This lecture concerns a nanobody and the protein it is designed to hold. The target is a thioredoxin H-type 2-like protein from the PACMAD clade of grasses; thioredoxins are small proteins that reduce disulfide bonds in other proteins. Residues are numbered sequentially along each chain as shown.

The target's sequence: MTDVVMTISTTTDLERELNKSDKLIVLEFMAPWSEPCKVMKEPYRRIARARKDRVNFYTLNVDKFKDLAEEAGVEALPMYVLLKNDDVIDMVVGVRRHELENAIKNNI

The starting nanobody's sequence: QVQLQESGGGLVQPGGSLRLSCAASGTIFFFSTLGWYRQAPGKERELVASIRFLDRTKYAESVEGRFTISRDNVKNTLYLQMNSLKPEDTAMYYCRDRFTNSWGQGTQVTVSS

The predicted pose of the binder on its target:
């Protein structure tokens, strides 16, 4: 079974996914060693399964994207970035599942 | 609180070049949609160029090929390189952070012989 959350492995993959449709995009910045990220892993998948028809969900390991993470100023994980029509429209940081759910609901 | 400050405006002859800068504090540039806008006397403020996530850019048709928007996400500085300037480019130029809806105070560009 394919994970409803797609892993972004390269910047080229990210650019391709941003061009793919005009659906809302959620991009998770995470690290496997981060306890808050482990806590959010299943809640994020649950949200993704519930919204897969209207929203595309992605995850990105900051250890594999060090230059990107440095430029982005990622200081706390997990970080969720909501994108629509090539614009970042909201961000949610940390173990804040309800805030993430509300941010998504308000933008679909 | 985001603060934006433009610089680099001035008087230039037609065909000349200028480089505008916008220094920012209190924002995360990388995720922000940033733009240069201009307003000539008696006209509404209009978008000149924008730069979005992953440096994706858009330009007003009237400046495409002549102006280049760029940014330095480490220095939190937005740039507009303006080449082949025309009298119709005369305006007050403003930078904007669209995510925070913040504006700078503007820098005047005047293209005249």
């Amino acid at each position: 079974m394919t994970d409803v959350v797609m892993t972004i492995s390269t910047t080229t993959d990210l650019e391709r996914e941003l061009n793919k449709s005009d659906k809302l995009i959620v991009l998770e910045f995470m690290a496997p060693w981060s306890e808050p990220c482990k806590v959010m892993k299943e809640p994020y998948r649950r949200i993704a399964r519930a919204r897969k028809d209207r929203v595309n969900f992605y995850t990105l390991n900051v250890d594999k994207f060090k230059d990107l993470a440095e430029e982005a100023g990622v200081e706390a994980l997990p970080m969720y970035v909501l994108l629509k029509n090539d614009d970042v429209i909201d961000m949610v940081v940390g173990v804040r599942r309800h805030e993430l759910e509300n941010a998504i609901k308000n933008n679909i | 609180q985001v603060q934006l400050q433009e610089s680099g405006g001035g008087l230039v002859q037609p065909g000349g070049s200028l480089r505008l800068s916008c220094a920012a504090s209190g924002t995360i540039f990388f995720f922000s949609t940033l733009g240069w806008y201009r307003q000539a006397p008696g006209k509404e403020r209009e978008l000149v160029a924008s730069i979005r996530f992953l440096d994706r850019t858009k330009y007003a048709e009237s400046v495409e090929g002549r102006f280049t928007i760029s940014r330095d996400n480490v220095k939190n500085t937005l740039y507009l390189q303006m080449n082949s300037l025309k009298p119709e480019d005369t305006a007050m130029y403003y930078c904007r952070d669209r995510f925070t809806n913040s504006w700078g105070q503007g820098t005047q560009v005047t293209v005249s012989s």

How does the starting design sit? All three of its binding loops touch the target. In the first loop, Phe30 lies against the target's Leu68, Glu71 and Ala72, while Phe31 reaches a greasy patch of Phe29, Ala72, Met79, Val81, Val88 and Met91. Thr33 hydrogen-bonds to Asp87.

In the second loop, Phe53 fills a pocket lined by Leu14, Leu18, Leu27, Leu83 and Val88, with Leu54 beside it on Leu14 and Leu18. Arg52 and Arg56 both pair with the acidic Asp86, and Arg56 also hydrogen-bonds to Asn19. In the third loop, Arg98 pairs with Asp87, and Phe99 covers Val88 to Met91. So the site is a greasy surface with an acidic edge.

Structures and outcomes alike are computed here; no experiment has yet checked any of these effects.

## R52P

Take the second loop and make the change R52P. Is it affinity-enhancing, affinity-reducing or neutral toward the target? Affinity-reducing, by prediction, so the starting design remains the running best. Arg52 packs against the target's Asp86 and forms a salt bridge with it; the model cannot place Pro52 reliably. Proline has no charge to offer an acid, which probably contributes to the loss.

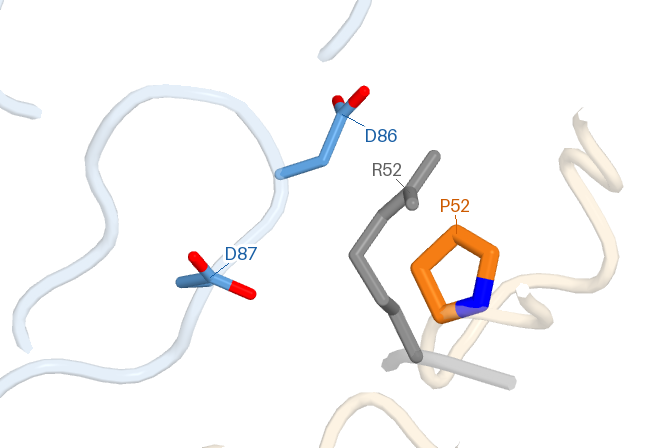
R52P near the target's Asp86 and Asp87, with the old side chain in gray, the new one in orange and the target's residues in blue. The close-ups each come from a single predicted structure, whose polar contacts are dashed; the text counts only contacts that most of the models share.

## F30W with F53S

Now two changes together, F30W in the first loop and F53S in the second. Do they damage binding to the target? They do, and the predicted loss is large; the running best stays. Phe30 had lain on Leu68, Glu71 and Ala72, and Phe53 had filled the leucine-rich pocket. Neither replacement settles in the model. Small, polar serine is a poor filler for a greasy pocket, a likely factor, but this step cannot divide the blame.

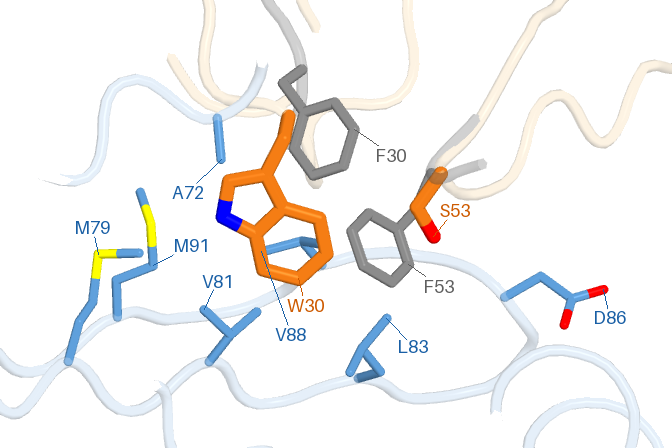
F30W and F53S laid onto the earlier design's pose, with the target's Ala72, Met79, Val81, Leu83, Asp86, Val88 and Met91.

## F29S with R52N

This step pairs F29S in the first loop with R52N in the second. Does the pair reduce binding? Yes, predicted binding falls, and nothing is carried forward. The binder's Phe29 had no lasting contact with the target to lose, whereas Arg52 had its salt bridge to Asp86. Asn52 finds no dependable position. Losing a charge opposite an acid may matter, though the two changes are not separated here.

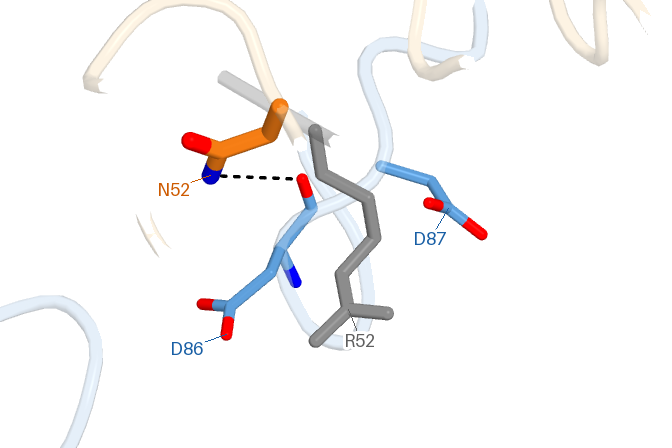
R52N near the target's Asp86 and Asp87.

## R56Y

Further along the second loop comes R56Y. Affinity-enhancing, affinity-reducing or neutral? Affinity-reducing, the model predicts, and Arg56 stays in the running best. Arg56 hydrogen-bonds to the target's Asn19 and pairs with Asp86; Tyr56 only grazes Asn19. Tyrosine is neutral, so it cannot replace the salt bridge, which plausibly explains the drop.

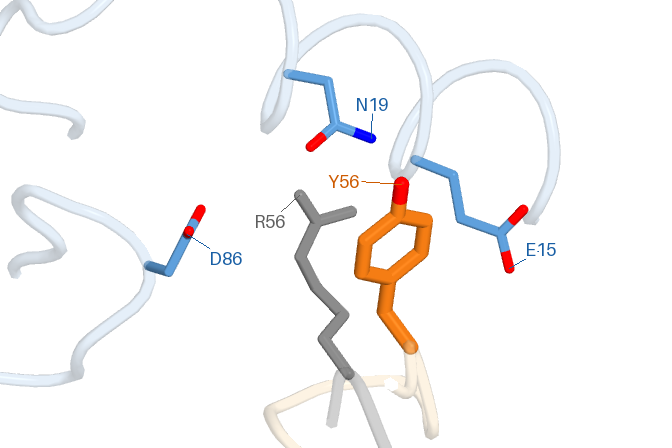
R56Y near the target's Glu15, Asn19 and Asp86.

## F53Y

What of F53Y, which adds just one hydroxyl group to the ring? Does it damage binding? It does, according to the prediction, and the running best is unchanged. Phe53 sits among Leu14, Leu18, Leu27, Leu83 and Val88, while Tyr53 has no pose the model trusts. A polar group is probably unwelcome among so many greasy side chains.

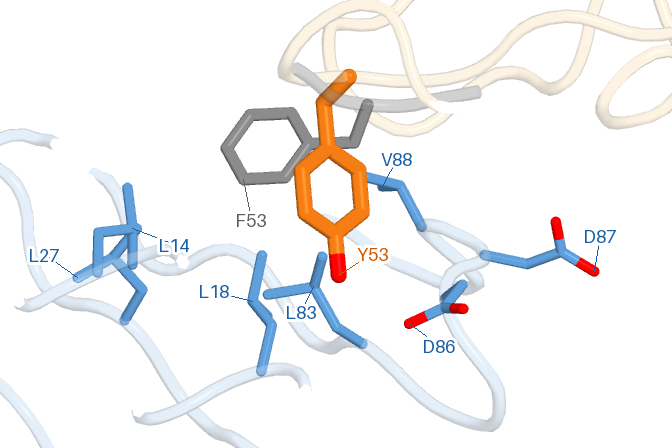
F53Y laid onto the earlier design's pose, with the target's Leu14, Leu18, Leu27, Leu83, Asp86, Asp87 and Val88.

## T33Y with R98H

Two changes now face the same target residue, Asp87: T33Y in the first loop and R98H in the third. Do they reduce binding? Yes, the predicted binding is worse, and both are dropped. Thr33 had hydrogen-bonded to Asp87 and Arg98 had formed a salt bridge with it; neither newcomer is placed with confidence. Histidine is usually less positively charged than arginine, which may weaken the pairing, but the shares of the two changes stay unknown.

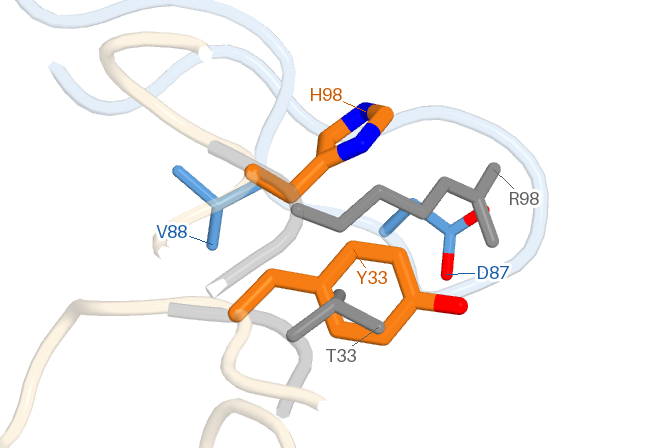
T33Y and R98H near the target's Asp87 and Val88.

## R98K

Stay at that third-loop position and try R98K alone. How would you class it: affinity-enhancing, affinity-reducing or neutral? Affinity-enhancing, says the prediction, and Lys98 is carried forward in a new running best. Arg98 had a salt bridge with Asp87; Lys98 keeps that bridge and also packs against the same residue. The positive charge is preserved, and the closer packing may account for the gain.

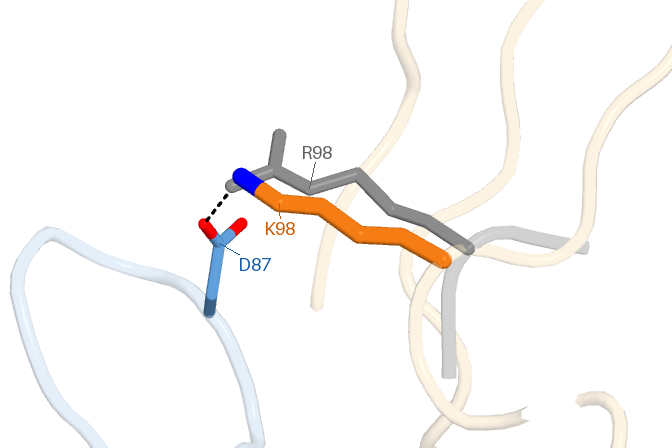
R98K near the target's Asp87.

## F99N

Next door in the third loop is F99N. Does it damage binding to the target? It does, by prediction, so Phe99 stays. The phenylalanine covers Val88, Ile89, Asp90 and Met91. Asn99 offers instead a hydrogen bond from its side chain to the backbone of Val88, and the binder's Ile28 also loses Met91. One polar contact probably does not repay the lost greasy cover.

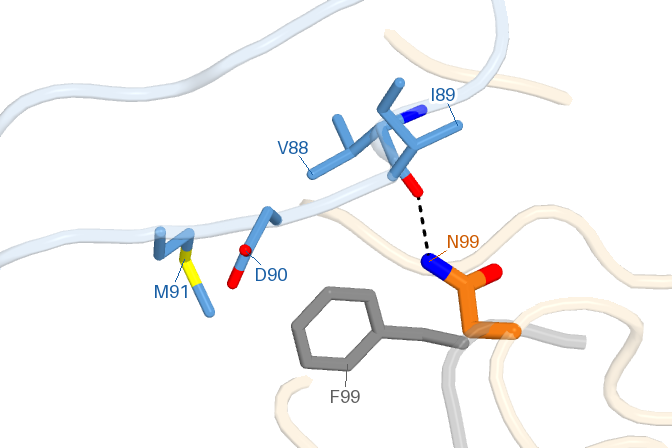
F99N near the target's Val88, Ile89, Asp90 and Met91.

## R52N

Here R52N returns, this time alone and beside Lys98. Does it reduce binding? No, predicted binding holds about level, and the running best keeps Arg52. In this background Arg52 packs on Asp86; Asn52 hydrogen-bonds through its side chain to that residue's backbone. Around it, Lys58 gains a hydrogen bond to the backbone of Asn85, while Phe53 loses Leu27. These gains and losses may roughly cancel.

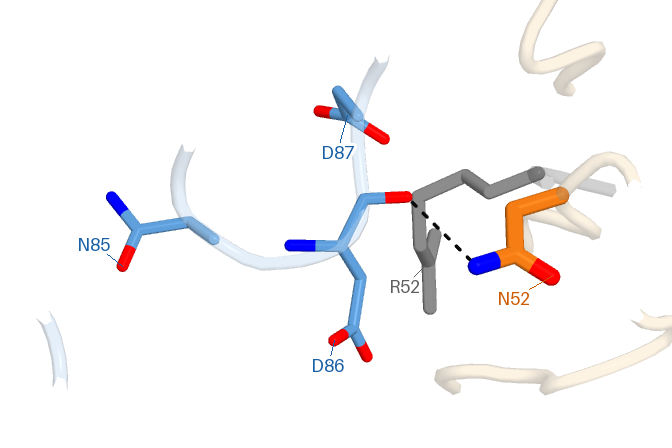
R52N near the target's Asn85, Asp86 and Asp87.

## F31W

Back in the first loop, consider F31W, one large aromatic ring for another. Enhancing, reducing or neutral? Neutral, as far as the model can tell, and Phe31 stays in the running best. Trp31 keeps every contact with Phe29, Ala72, Met79, Val81, Val88 and Met91, and its side chain adds a hydrogen bond to the backbone of Ala72. Elsewhere Phe53 loses Leu27 and Phe99 loses Asp90, which may offset the addition.

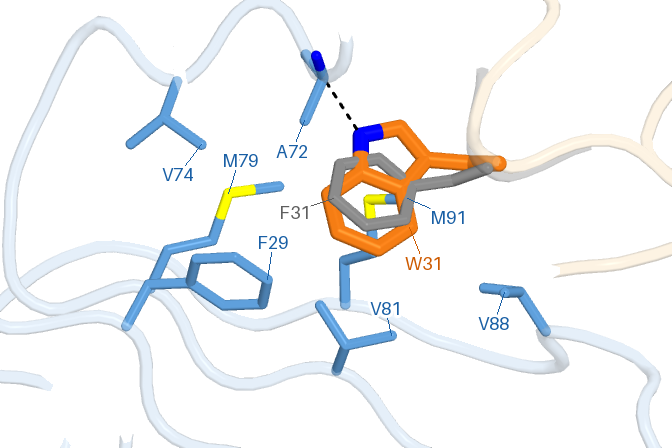
F31W near the target's Phe29, Ala72, Val74, Met79, Val81, Val88 and Met91.

## L54K

Does L54K, in the second loop, damage binding? It does, and the predicted damage is large; Leu54 is retained. Leu54 rests on the target's Leu14, and the model finds no trustworthy place for Lys54. A charged side chain is a poor partner for a leucine, the likeliest reason for the fall.

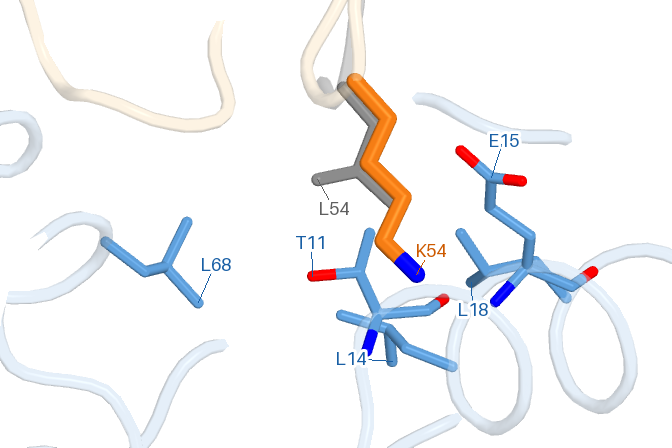
L54K laid onto the earlier design's pose, with the target's Thr11, Leu14, Glu15, Leu18 and Leu68.

## D55G

The neighbouring change is D55G. Asp55 makes no lasting contact with the target, so does removing its side chain reduce binding? Yes, predicted binding worsens, and Asp55 stays. Gly55 touches nothing either. The visible losses are elsewhere: Arg56 leaves Leu18, and the binder's Asn73 loses a hydrogen bond to Glu71. Glycine is more flexible and might loosen the loop, but the contacts alone do not settle the matter.

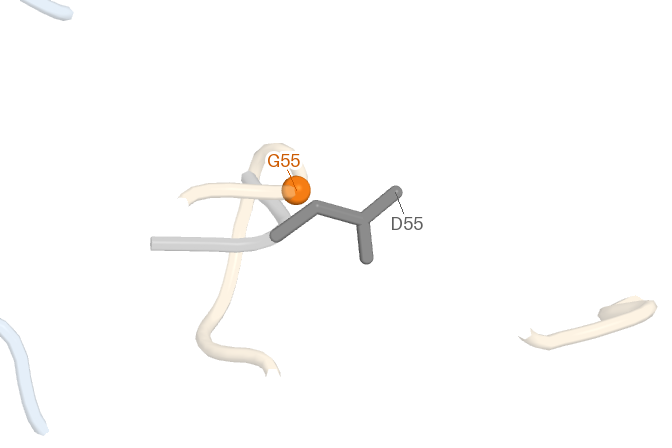
D55G, with no target residue close enough to be drawn.

## R52Y

Position 52 again, now with R52Y. Is this affinity-enhancing, affinity-reducing or neutral? Affinity-reducing, on the model's account, and the running best keeps its arginine. Tyr52 still packs on Asp86, just as Arg52 does, so the direct contact does not explain the result. Around it, Phe53 loses Leu14 and Arg56 loses Leu18. The missing positive charge beside an acid may also count.

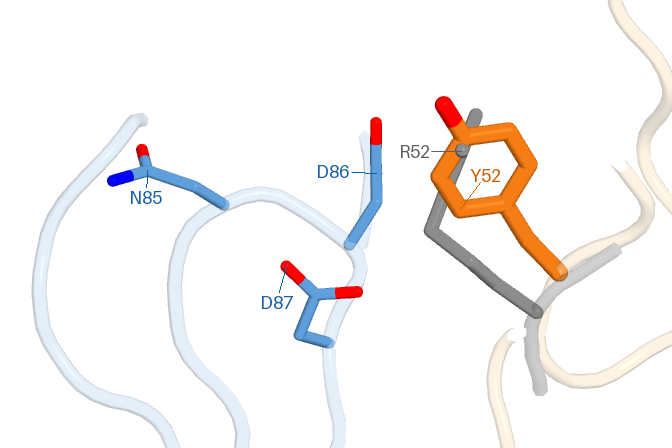
R52Y near the target's Asn85, Asp86 and Asp87.

## R56Q

Does R56Q damage binding, given that glutamine is polar and fairly long? It does, the prediction says, and Arg56 is kept. Arg56 packs on Leu18 and Asp86, hydrogen-bonds to Asn19 and pairs with Asp86. Gln56 makes only slight contact with Asn19 and Asp86. Like tyrosine before it, glutamine carries no charge, so the lost salt bridge is again the plausible cause.

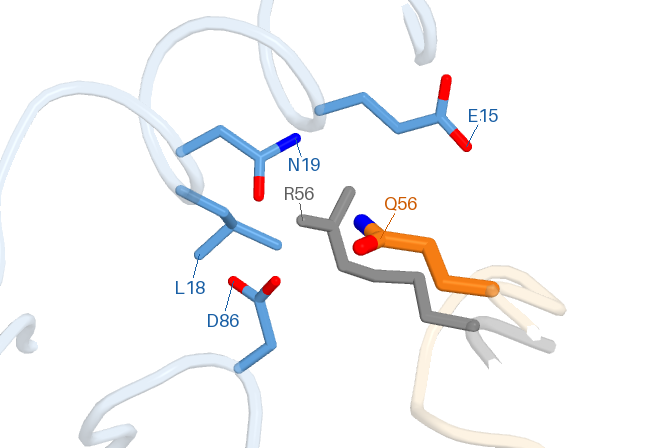
R56Q near the target's Glu15, Leu18, Asn19 and Asp86.

## T33R

Asp87 is acidic, so might T33R bring it a useful positive charge? Does the change reduce binding? Yes, predicted binding drops, and Thr33 remains. Thr33 hydrogen-bonds to Asp87, but Arg33 makes no lasting contact with the target at all. Arg71 of the binder gains a salt bridge with Glu71, yet Asp55 now brings like charge near that residue. Arginine is much larger than threonine, and may simply not fit here.

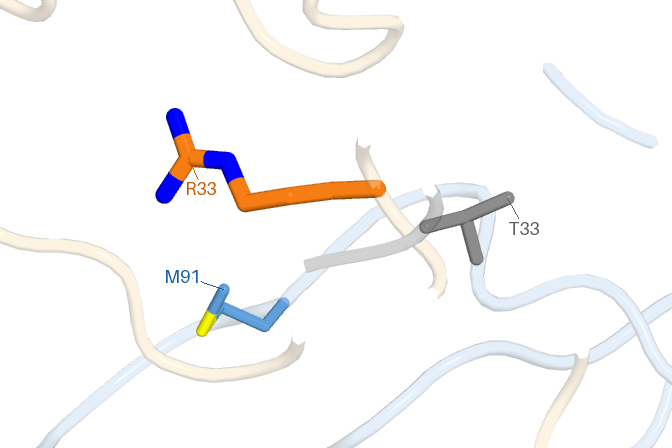
T33R, with the old binder laid onto the new pose, near the target's Met91.

## F53Y with R56Y

This step joins two second-loop changes, F53Y and R56Y. Together, are they affinity-enhancing, affinity-reducing or neutral? Strongly affinity-reducing, by prediction, and neither is adopted. Phe53 gives up its greasy pocket and Arg56 its salt bridge with Asp86; neither tyrosine is placed with confidence. Each change was also predicted to hurt alone, so a shared loss of greasy fit and charge is a reasonable reading.

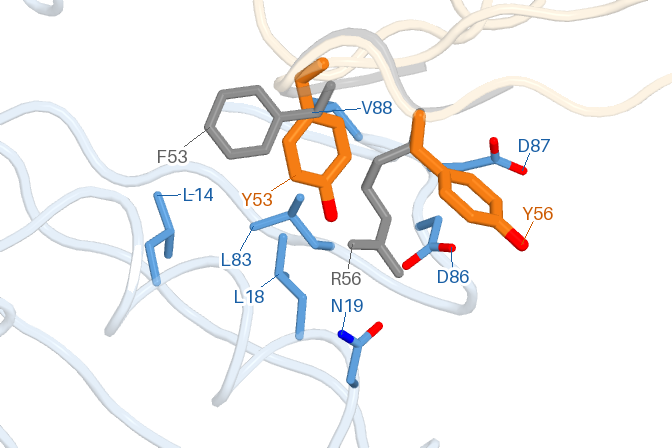
F53Y and R56Y laid onto the earlier design's pose, with the target's Leu14, Leu18, Asn19, Leu83, Asp86, Asp87 and Val88.

## I28D with F31W

Now F31W comes back, joined by I28D in the same loop. Does the pair damage binding? It doesn't; predicted binding improves, and both changes enter the running best. Ile28 had touched Met91, while Asp28 has no lasting contact. Trp31 again keeps its greasy patch and bonds to the backbone of Ala72. Since F31W alone was roughly neutral, Asp28 may contribute, but the contacts do not show how.

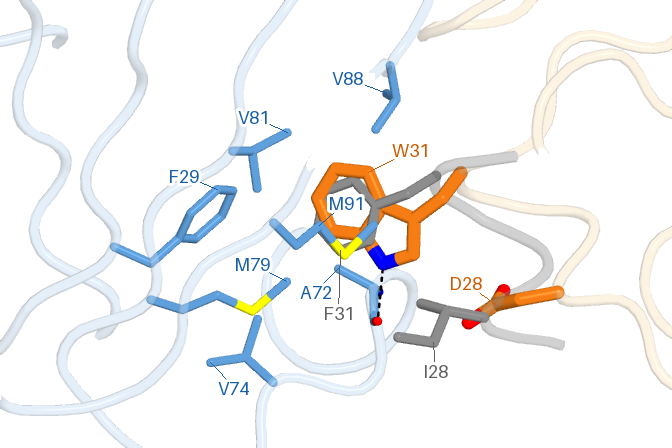
I28D and F31W near the target's Phe29, Ala72, Val74, Met79, Val81, Val88 and Met91.

## F53W with F99L

Two greasy-for-greasy changes come next, F53W and F99L. Do they reduce binding? Yes, the model predicts weaker binding, and both phenylalanines stay. Trp53 keeps Leu18, Leu83 and Val88 but loses Leu14; Leu99 keeps Val88 and Ile89. Nearby, Leu54 loses Leu14, and Arg56 no longer packs on Leu18 or Asp86. The larger tryptophan may disturb its neighbours, though the pair leaves that unproven.

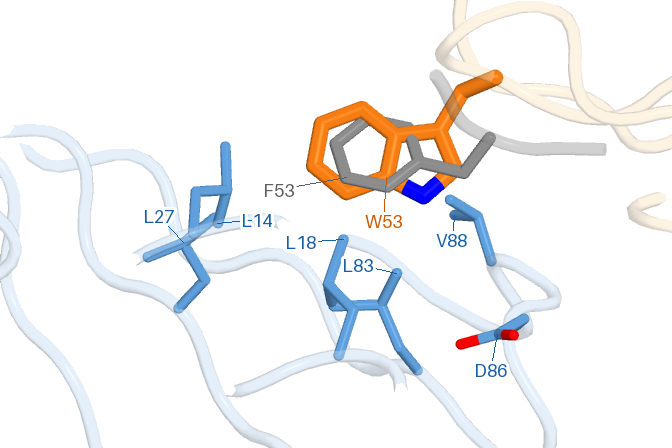
F53W near the target's Leu14, Leu18, Leu27, Leu83, Asp86 and Val88.

## W31L

With tryptophan now at position 31, what about W31L: enhancing, reducing or neutral? Affinity-enhancing, by prediction, and Leu31 joins the running best. It gives up Phe29, Met79, Met91 and the hydrogen bond to Ala72, keeps Ala72, Val81 and Val88, and gains Glu71. Around it, Phe30 reaches Gly73, Phe53 regains Leu27 and Leu54 regains Leu18. A smaller greasy side chain may let these neighbours settle better.

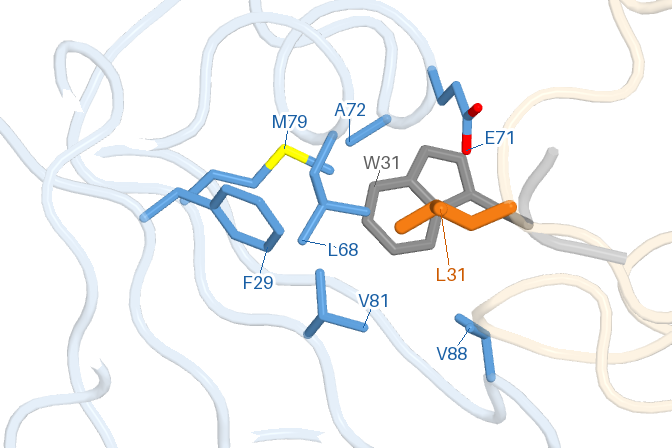
W31L near the target's Phe29, Leu68, Glu71, Ala72, Met79, Val81 and Val88.

## What the target asks for

The overall best is this last running best, which differs from the start by I28D, F31L and R98K. Its predicted binding is far better than the starting design's, though its modelled interface earns only moderate confidence.

The best design's sequence: QVQLQESGGGLVQPGGSLRLSCAASGTDFFLSTLGWYRQAPGKERELVASIRFLDRTKYAESVEGRFTISRDNVKNTLYLQMNSLKPEDTAMYYCRDKFTNSWGQGTQVTVSS

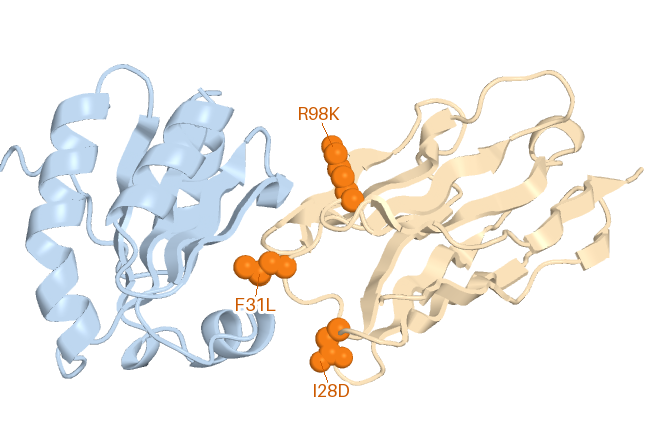
The whole complex, with the target in pale blue, the binder in pale orange, and the side chains that differ from the start as orange spheres.

What do the predictions favor, then? Greasy side chains at the centre. Phenylalanine at 53 suits the pocket of Leu14, Leu18, Leu27 and Leu83; tyrosine there is disfavored, and serine and tryptophan fared badly only in company. Leucine at 54 should stay greasy, not charged. Phenylalanine at 99 is preferred to asparagine, while leucine there remains unresolved. Position 31 accepts phenylalanine or tryptophan about equally, with leucine favored over tryptophan in the later background.

Around that centre, the predictions favor positive charge facing the acids. Arginine at 56 pairs with Asp86, and neither tyrosine nor glutamine replaces it. Lysine at 98 pairs with Asp87 and is favored over arginine. Position 52 is more forgiving: asparagine alone roughly matches arginine, but proline and tyrosine do not. At 33, small threonine serves Asp87 better than arginine, so charge alone is not enough.

Two cautions remain. Asp55 is worth keeping despite touching nothing, and aspartate at 28 looks helpful but was tried only alongside another change. Above all, avoid putting polar or charged groups into the leucine pocket, or removing the positive charge at 56.